The starting design was an antibody Fv set against a thioredoxin-like fold domain-containing protein from Gammaproteobacteria, with its CDR-H3 loop lying along one of the target's strands. Every structure and outcome here came from prediction, and nothing was measured.

Target: MAFITMVKKLGRDGQPCAKCRDVEARMRREGLFEQIDRVVVAQEGDLDSEGMRLAQIYQVERAPFFLVADSNGDVQIYTVYFKLLREVLRPAETKRSIPPGPLFNPSLVN

Starting design: VH: EVQLVESGAEVKKPGSSVKVSCMASGGTFSNSAFSWVRQAPGQGLEWMGGINLLYGRKNYAQKFQGRVTITADASTSTVYMELSSLRSEDTAVYYCARGRSDTQFVGGADEMDVWGQGTTVTVSS VL: QSALTQPASLSGSPGQSITISCSGSSSNVRSLEFVSWYQQHPGKAPKLIIYDVSKRPSGVSDRLSGSKSGTTASLTISGLQAEDEADYYCSSYAIKQRRVFGGGTKLTVL

A model of the two together, with the target as the first chain:
Amino acid sequence: MAFITMVKKLGRDGQPCAKCRDVEARMRREGLFEQIDRVVVAQEGDLDSEGMRLAQIYQVERAPFFLVADSNGDVQIYTVYFKLLREVLRPAETKRSIPPGPLFNPSLVN
Amino acid sequence: EVQLVESGAEVKKPGSSVKVSCMASGGTFSNSAFSWVRQAPGQGLEWMGGINLLYGRKNYAQKFQGRVTITADASTSTVYMELSSLRSEDTAVYYCARGRSDTQFVGGADEMDVWGQGTTVTVSS
Amino acid sequence: QSALTQPASLSGSPGQSITISCSGSSSNVRSLEFVSWYQQHPGKAPKLIIYDVSKRPSGVSDRLSGSKSGTTASLTISGLQAEDEADYYCSSYAIKQRRVFGGGTKLTVL
Repeated sequence: MAFITMVKKLGRDGQPCAKCRDVEARMRREGLFEQIDRVVVAQEGDLDSEGMRLAQIYQVERAPFFLVADSNGDVQIYTVYFKLLREVLRPAETKRSIPPGPLFNPSLVN
Repeated sequence: EVQLVESGAEVKKPGSSVKVSCMASGGTFSNSAFSWVRQAPGQGLEWMGGINLLYGRKNYAQKFQGRVTITADASTSTVYMELSSLRSEDTAVYYCARGRSDTQFVGGADEMDVWGQGTTVTVSS
Repeated sequence: QSALTQPASLSGSPGQSITISCSGSSSNVRSLEFVSWYQQHPGKAPKLIIYDVSKRPSGVSDRLSGSKSGTTASLTISGLQAEDEADYYCSSYAIKQRRVFGGGTKLTVL
């Protein structure tokens, strides 16, 4: 059973970045947000925010990104939502070569 | 500074329900997570459940599934816990607690950094 | 039976160091995720003293430290003082997005 952390970026105005909002909205529409265990904020202008610290540790420059820890504690980083979907959220069960939504495109999450 | 103020002590009969309130002041209510934790006399802490108001999710400990309901009212900045089908072993102090603001667990199982004063609920016939 | 095992009681003399253990004892507690420690004096609400295994909230003495190794988390109190006499609870994230407490440890300062 995986432990899934979503790291999202908030601007100085307190709003999530556009890509963060789009990915979260897609997960909610598909009933997949329930698989996320934890959301961590990378606050613009605050390098001590947990999300900024995680981005530095894992050398990630894009948001949102996902940390997927397996039962052994090994962490896999996902910066492309479609890859997270196929490998973690709906592995083997999705059976589709083309996502069902008109705007669903993993390349848009970076 | 965040403060949590709980409703007053309650004495209840077995079979009835109790609804404890927890009013939050300071901080941002709608972006917060809250837990309910109880402690029977002379016993340890027991996590009952939690709610994440930002993500609209809640979870309950298996022991209380079906008897506990956690709700919130943003207009009054108040979280509620209702426990039904009360028994004598439900006699306890009931605490509300707020989760840490820099990390949010979607299901409301946050580490608890601000605690209410506790509400004593006594169940006796 | 608690999913986290703590010794029921411990004692120490002023000035000594003492360590309180917290061990995962069921499959419902993964590898002790996001461990926190709470101190409770008689008649008072619990107080968070350690979060995320080893981090101290503002205002908590640096005499208190937390660590984890394998399936055991530890709270160490150095320079033991009379005010440290209290009940101590560990807590861990659990499966199905839940949280559990240990059974608690009564610390006596002699």

Numbering runs sequentially along each chain, not by an antibody scheme. Binder residues are marked heavy or light, and unmarked residues belong to the target.

Heavy Q104 and heavy V106 paired through backbone hydrogen bonds with V39 and D37. Heavy F105, light F34 and light Y93 gathered around F3, while heavy Y55 rested on F33 and V39 and hydrogen-bonded to K8.

## Design 1: heavy N31S

With heavy N31S, the modelled interface deteriorated. The CDR-H1 asparagine had no lasting contact with the target, and the serine variant could not be placed reliably, so the contacts offered no explanation. The starting design remained the working design.

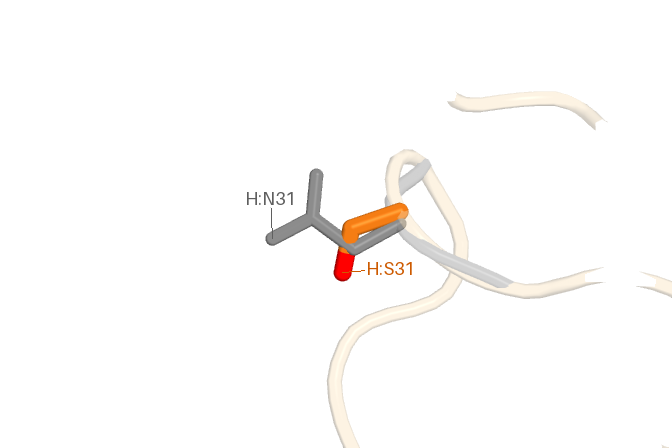
Heavy N31S, with no target residue near enough to draw; close-ups show old side chains in gray, new ones in orange and target residues in blue. Dashes in these pictures mark polar contacts in a single prediction; the description keeps to bonds found in a majority of the models.

## Design 2: heavy G107S/light Q97K

Heavy G107S/light Q97K improved the modelled interface and became the working design. In CDR-L3, light Q97 had hydrogen-bonded to the backbones of E34 and I36, and lysine kept only the E34 bond. Heavy G107 had grazed D37, whereas serine made no consistent contact, and heavy R57 stopped packing against E34. A positive charge near the acidic E34 and D37 may have helped, but neither mutation was tried alone.

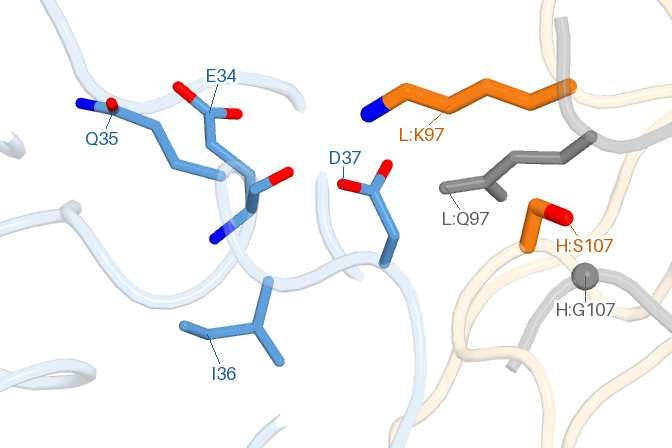
Heavy G107S/light Q97K with target E34, Q35, I36 and D37.

## Design 3: heavy T103W

Heavy T103W made the modelled interface deteriorate sharply and was dropped. The CDR-H3 threonine only brushed R38, V39 and V40 in the working design, and tryptophan left the complex without a dependable arrangement. An indole was probably too bulky so close to the paired backbones.

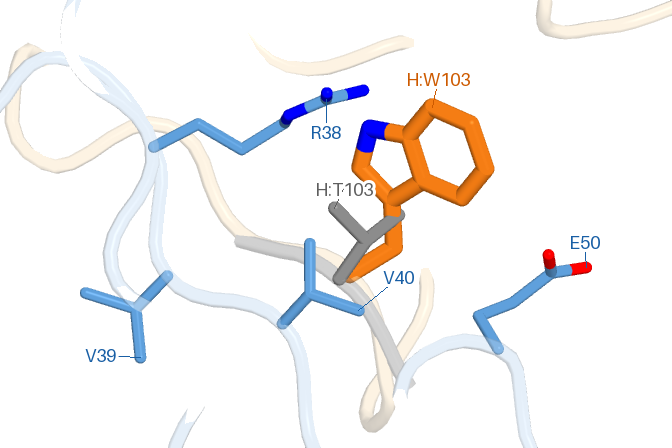
Heavy T103W beside target R38, V39, V40 and E50.

## Design 4: heavy L54V/V106A

After heavy L54V/V106A, the modelled interface deteriorated greatly, and neither mutation was kept. Heavy L54 had just reached R28, while heavy V106 had nestled against F33, I36 and D37 and bonded to the D37 backbone. No convincing placement emerged for the variant. Shrinking the valine plausibly removed useful nonpolar surface, though the two effects could not be separated.

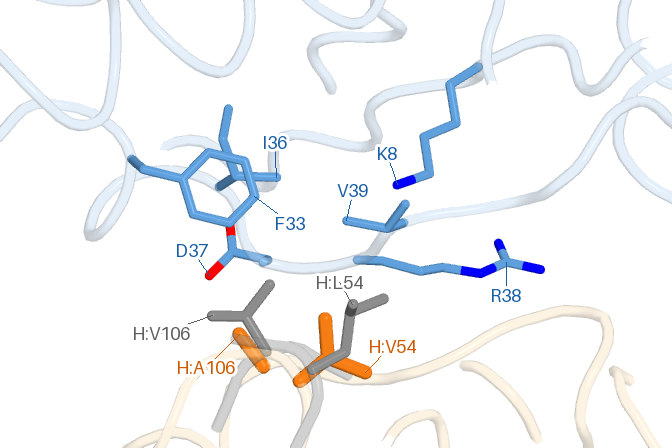
Heavy L54V/V106A with target K8, F33 and I36 through V39.

## Design 5: heavy F105Q

Heavy F105Q caused a large deterioration in the modelled interface and was discarded. The phenyl ring had lain against F3 and R38, and with glutamine the binding position became uncertain. A flexible amide was likely a poor substitute for a flat ring, which suits both aromatic and arginine neighbours.

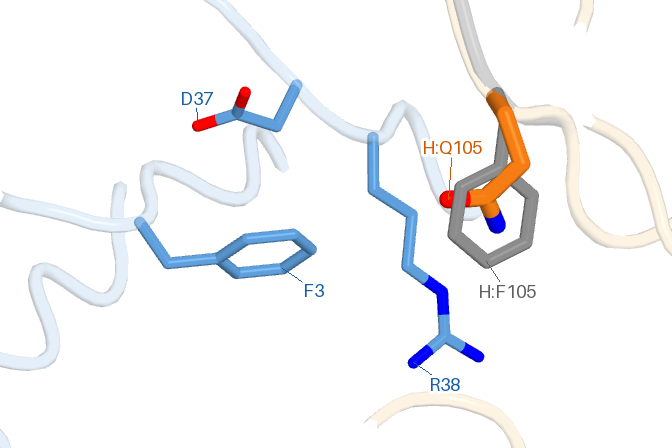
Heavy F105Q next to target F3, D37 and R38.

## Design 6: light K97S

On introducing light K97S, the modelled interface deteriorated, so lysine stayed. Its hydrogen bond to the E34 backbone vanished, and serine merely skimmed D37. Length, positive charge or both seemed useful here, although this did not settle whether lysine was better than the original glutamine.

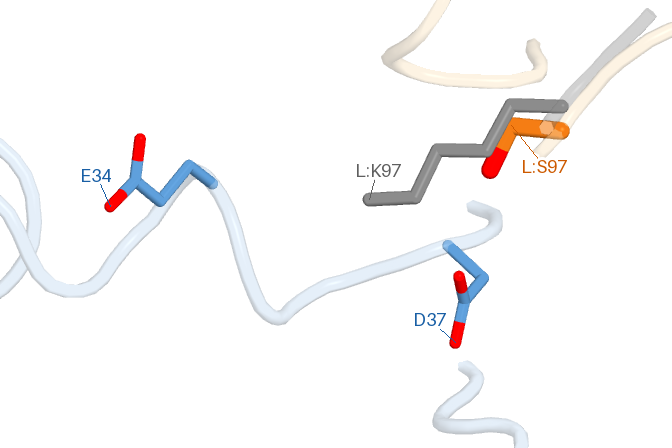
Light K97S with target E34 and D37.

## Design 7: heavy R57W

With heavy R57W, the modelled interface deteriorated severely, and the working design stood. The CDR-H2 arginine had only a glancing contact with E34, yet the variant could not be positioned with confidence. So light a contact explained little; a rigid, uncharged ring may have fitted poorly beside this acidic helix residue.

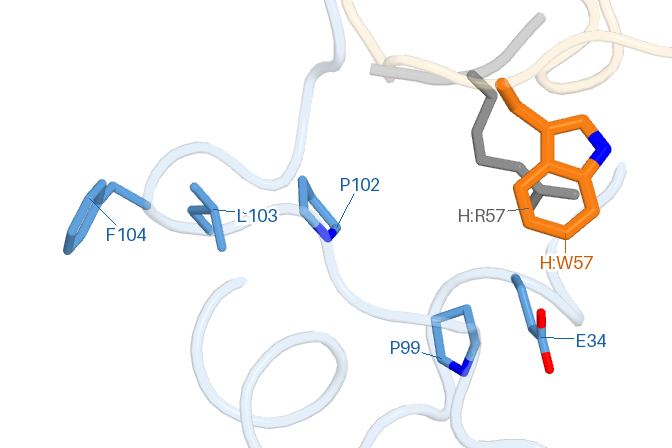
Heavy R57W with target E34, P99, P102, L103 and F104.

## Design 8: heavy Y55I

Heavy Y55I led to a steep deterioration of the modelled interface and was set aside. The CDR-H2 tyrosine had combined a hydrogen bond to K8 with packing against F33 and V39. Isoleucine gave no trustworthy complex, perhaps because it offers neither the ring's reach nor its hydroxyl.

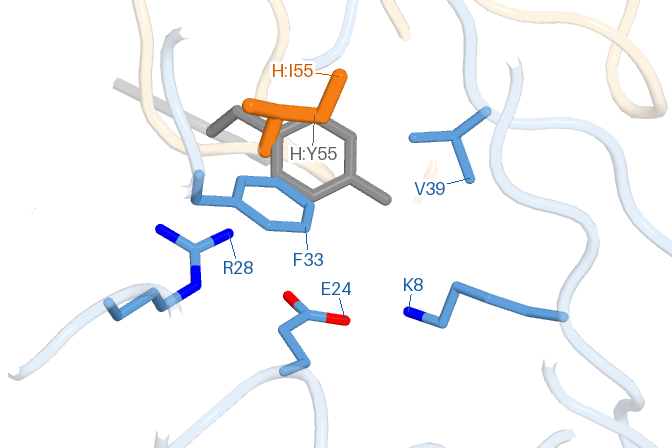
Heavy Y55I among target K8, E24, R28, F33 and V39.

## Design 9: heavy D102G

Heavy D102G improved the modelled interface greatly and joined the working design. This CDR-H3 position kept its backbone hydrogen bond with V41, and the gains appeared elsewhere. Heavy T103 now packed against V40 and hydrogen-bonded to E50, and heavy R57 formed a salt bridge with E34. Removing a carboxylate near E50 may have eased repulsion, or glycine's flexibility may have let the loop settle more closely.

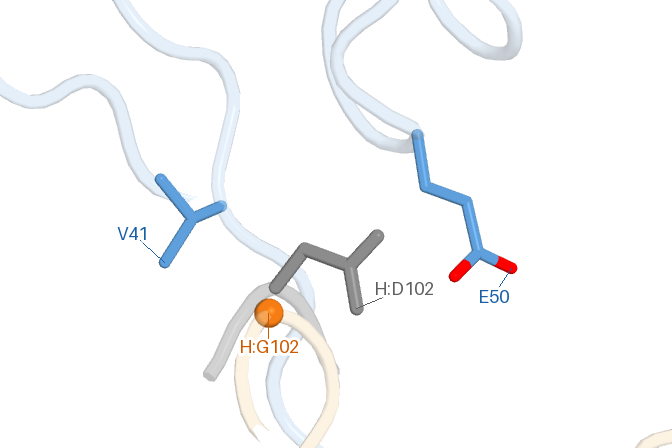
Heavy D102G with target V41 and E50.

## Design 10: heavy Y55L

Under heavy Y55L, the modelled interface deteriorated sharply, so tyrosine was retained. Leucine preserved the packing with F33 and V39 and the backbone hydrogen bond to R28, but lost the K8 bond and the E24 contact. Heavy T103 also let go of E50. Together with the isoleucine result, this suggested that hydrophobic bulk alone was not enough.

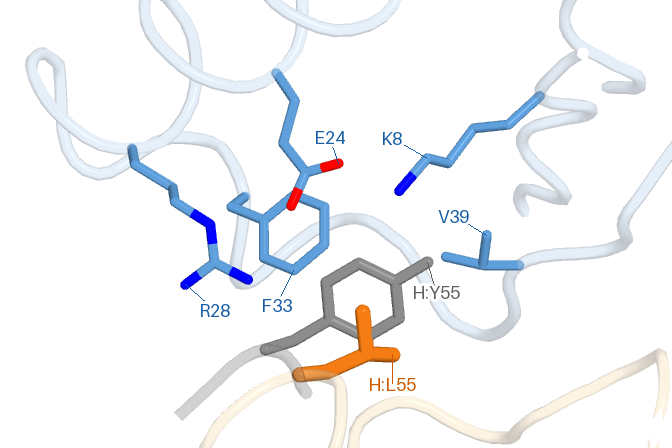
Heavy Y55L among target K8, E24, R28, F33 and V39.

## Design 11: heavy N52S

Heavy N52S brought a large deterioration in the modelled interface and was not kept. Neither asparagine nor serine engaged the target steadily, but heavy Y55 lost its hydrogen bond to K8. The asparagine may have shaped CDR-H2 from within, holding the tyrosine in position.

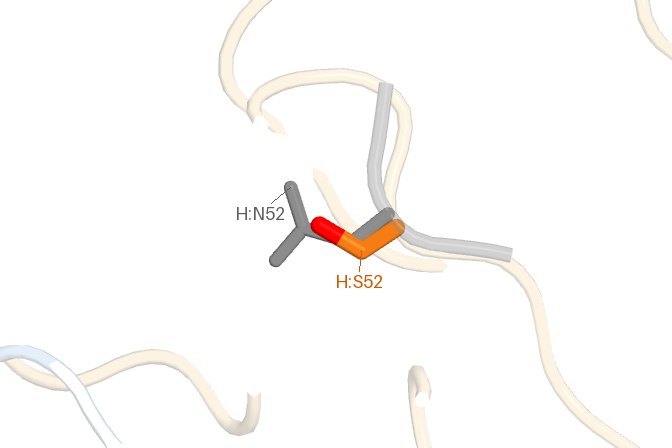
Heavy N52S, with no target residue close enough to show.

## Design 12: heavy Y55L/S101P

When heavy Y55L/S101P was applied, the modelled interface deteriorated greatly, and the pair was dropped. Leucine again held R28, F33 and V39 while giving up K8 and E24. Heavy position 101 had no stable target contact as either residue, but heavy T103 lost both V40 and E50. Leucine alone had already been very costly, leaving proline's share unclear.

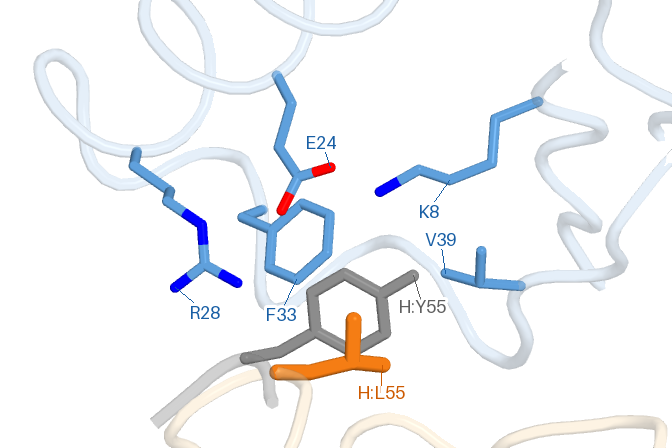
Heavy Y55L in the double mutant, with target K8, E24, R28, F33 and V39.

## Design 13: heavy A109S/light L32Y

Heavy A109S/light L32Y made the modelled interface deteriorate severely, leaving the working design unchanged. Neither the CDR-H3 site nor the CDR-L1 site touched the target consistently, before or after. One gained a hydroxyl and the other a phenol ring, but the contacts did not account for the result.

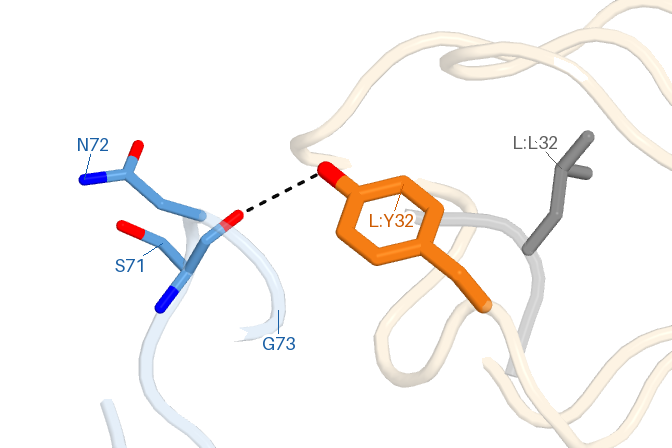
Light L32Y near target S71, N72 and G73, with the old binder laid onto the new pose.

## Design 14: heavy G102I/light F34V

With heavy G102I/light F34V, the modelled interface deteriorated steeply, and both were discarded. Heavy G102 had paired with the V41 backbone, and light F34 in CDR-L1 had leaned on F3 and R38. The variant found no reliable orientation. A branched residue could have strained CDR-H3, losing the ring could have opened a gap beside F3, or both.

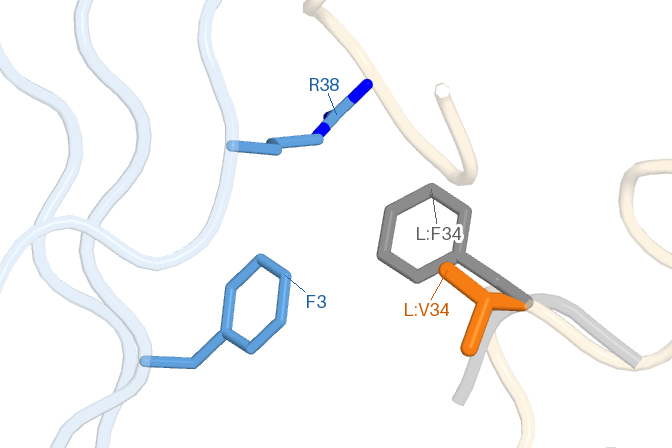
Light F34V with target F3 and R38, the variant laid onto the earlier design's pose.

## Design 15: heavy V106Y

Heavy V106Y produced a large deterioration of the modelled interface, so valine stayed. It had fitted against F33 and I36 while its backbone bonded to that of D37. The tyrosine variant had no well-defined placement, probably because a long ring could not fit while the backbones stayed paired.

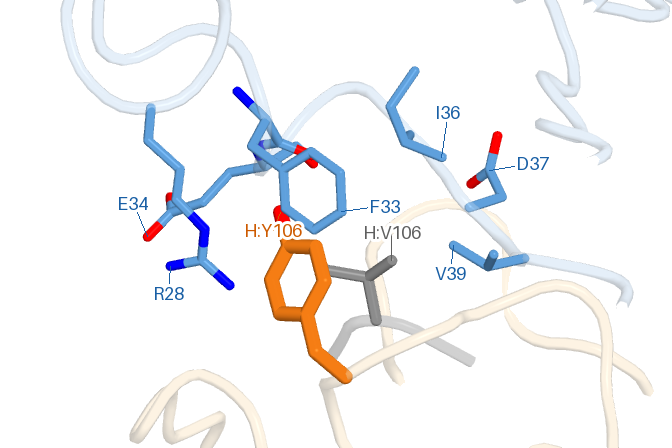
Heavy V106Y with target R28, F33, E34, I36, D37 and V39, the variant laid onto the earlier design's pose.

## Design 16: heavy S101P

With heavy S101P alone, the modelled interface deteriorated sharply, and the mutation was rejected. Neither residue made a persistent target contact, so any explanation was indirect. Proline restricts the backbone and removes an amide hydrogen, which may have distorted CDR-H3 just before its strand-pairing stretch.

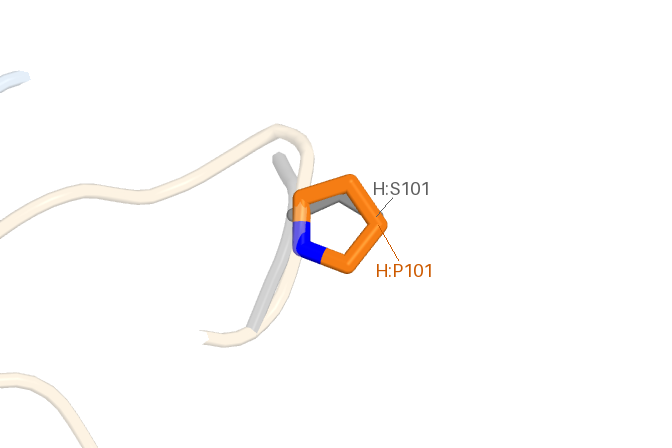
Heavy S101P, with no target residue within drawing range.

## The final design

The best design was design 9, carrying heavy D102G/G107S and light Q97K. Its modelled interface was greatly improved over the start, though predicted with only moderate confidence.

Final design: VH: EVQLVESGAEVKKPGSSVKVSCMASGGTFSNSAFSWVRQAPGQGLEWMGGINLLYGRKNYAQKFQGRVTITADASTSTVYMELSSLRSEDTAVYYCARGRSGTQFVSGADEMDVWGQGTTVTVSS VL: QSALTQPASLSGSPGQSITISCSGSSSNVRSLEFVSWYQQHPGKAPKLIIYDVSKRPSGVSDRLSGSKSGTTASLTISGLQAEDEADYYCSSYAIKKRRVFGGGTKLTVL

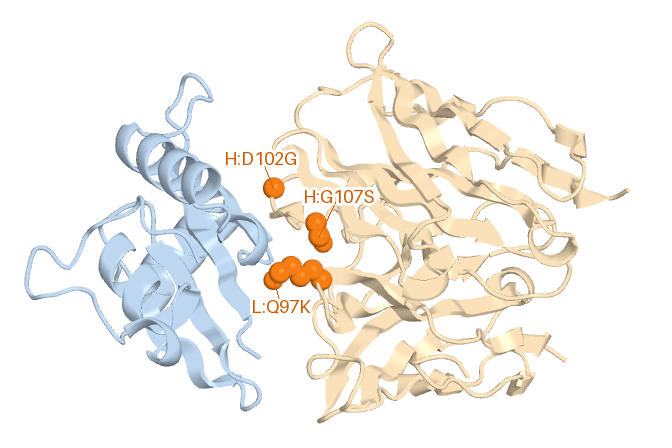
The whole final complex, with the target pale blue, the binder pale orange and side chains that differ from the start as orange spheres.

The predictions favored a CDR-H3 that paired its backbone with V41, V39 and D37 through heavy G102, Q104 and V106. Compact side chains suited several sites along it: glycine over aspartate at heavy 102, threonine over tryptophan at heavy 103, and valine over tyrosine at heavy 106, against F33 and I36. Around F3 they favored aromatic rings, supplied by heavy F105, light F34 and light Y93, although only the first was tested alone.

At heavy 55, the models preferred tyrosine, which reached K8 while covering F33 and V39, over either aliphatic replacement. Long, positive side chains suited the acidic patch, where heavy R57 ended in a salt bridge with E34 and light K97 in one with D37. The predictions argued against crowding the paired strand, putting proline at heavy 101, or shortening heavy N31 or heavy N52 to serine, even though those last three positions made no steady contact with the target.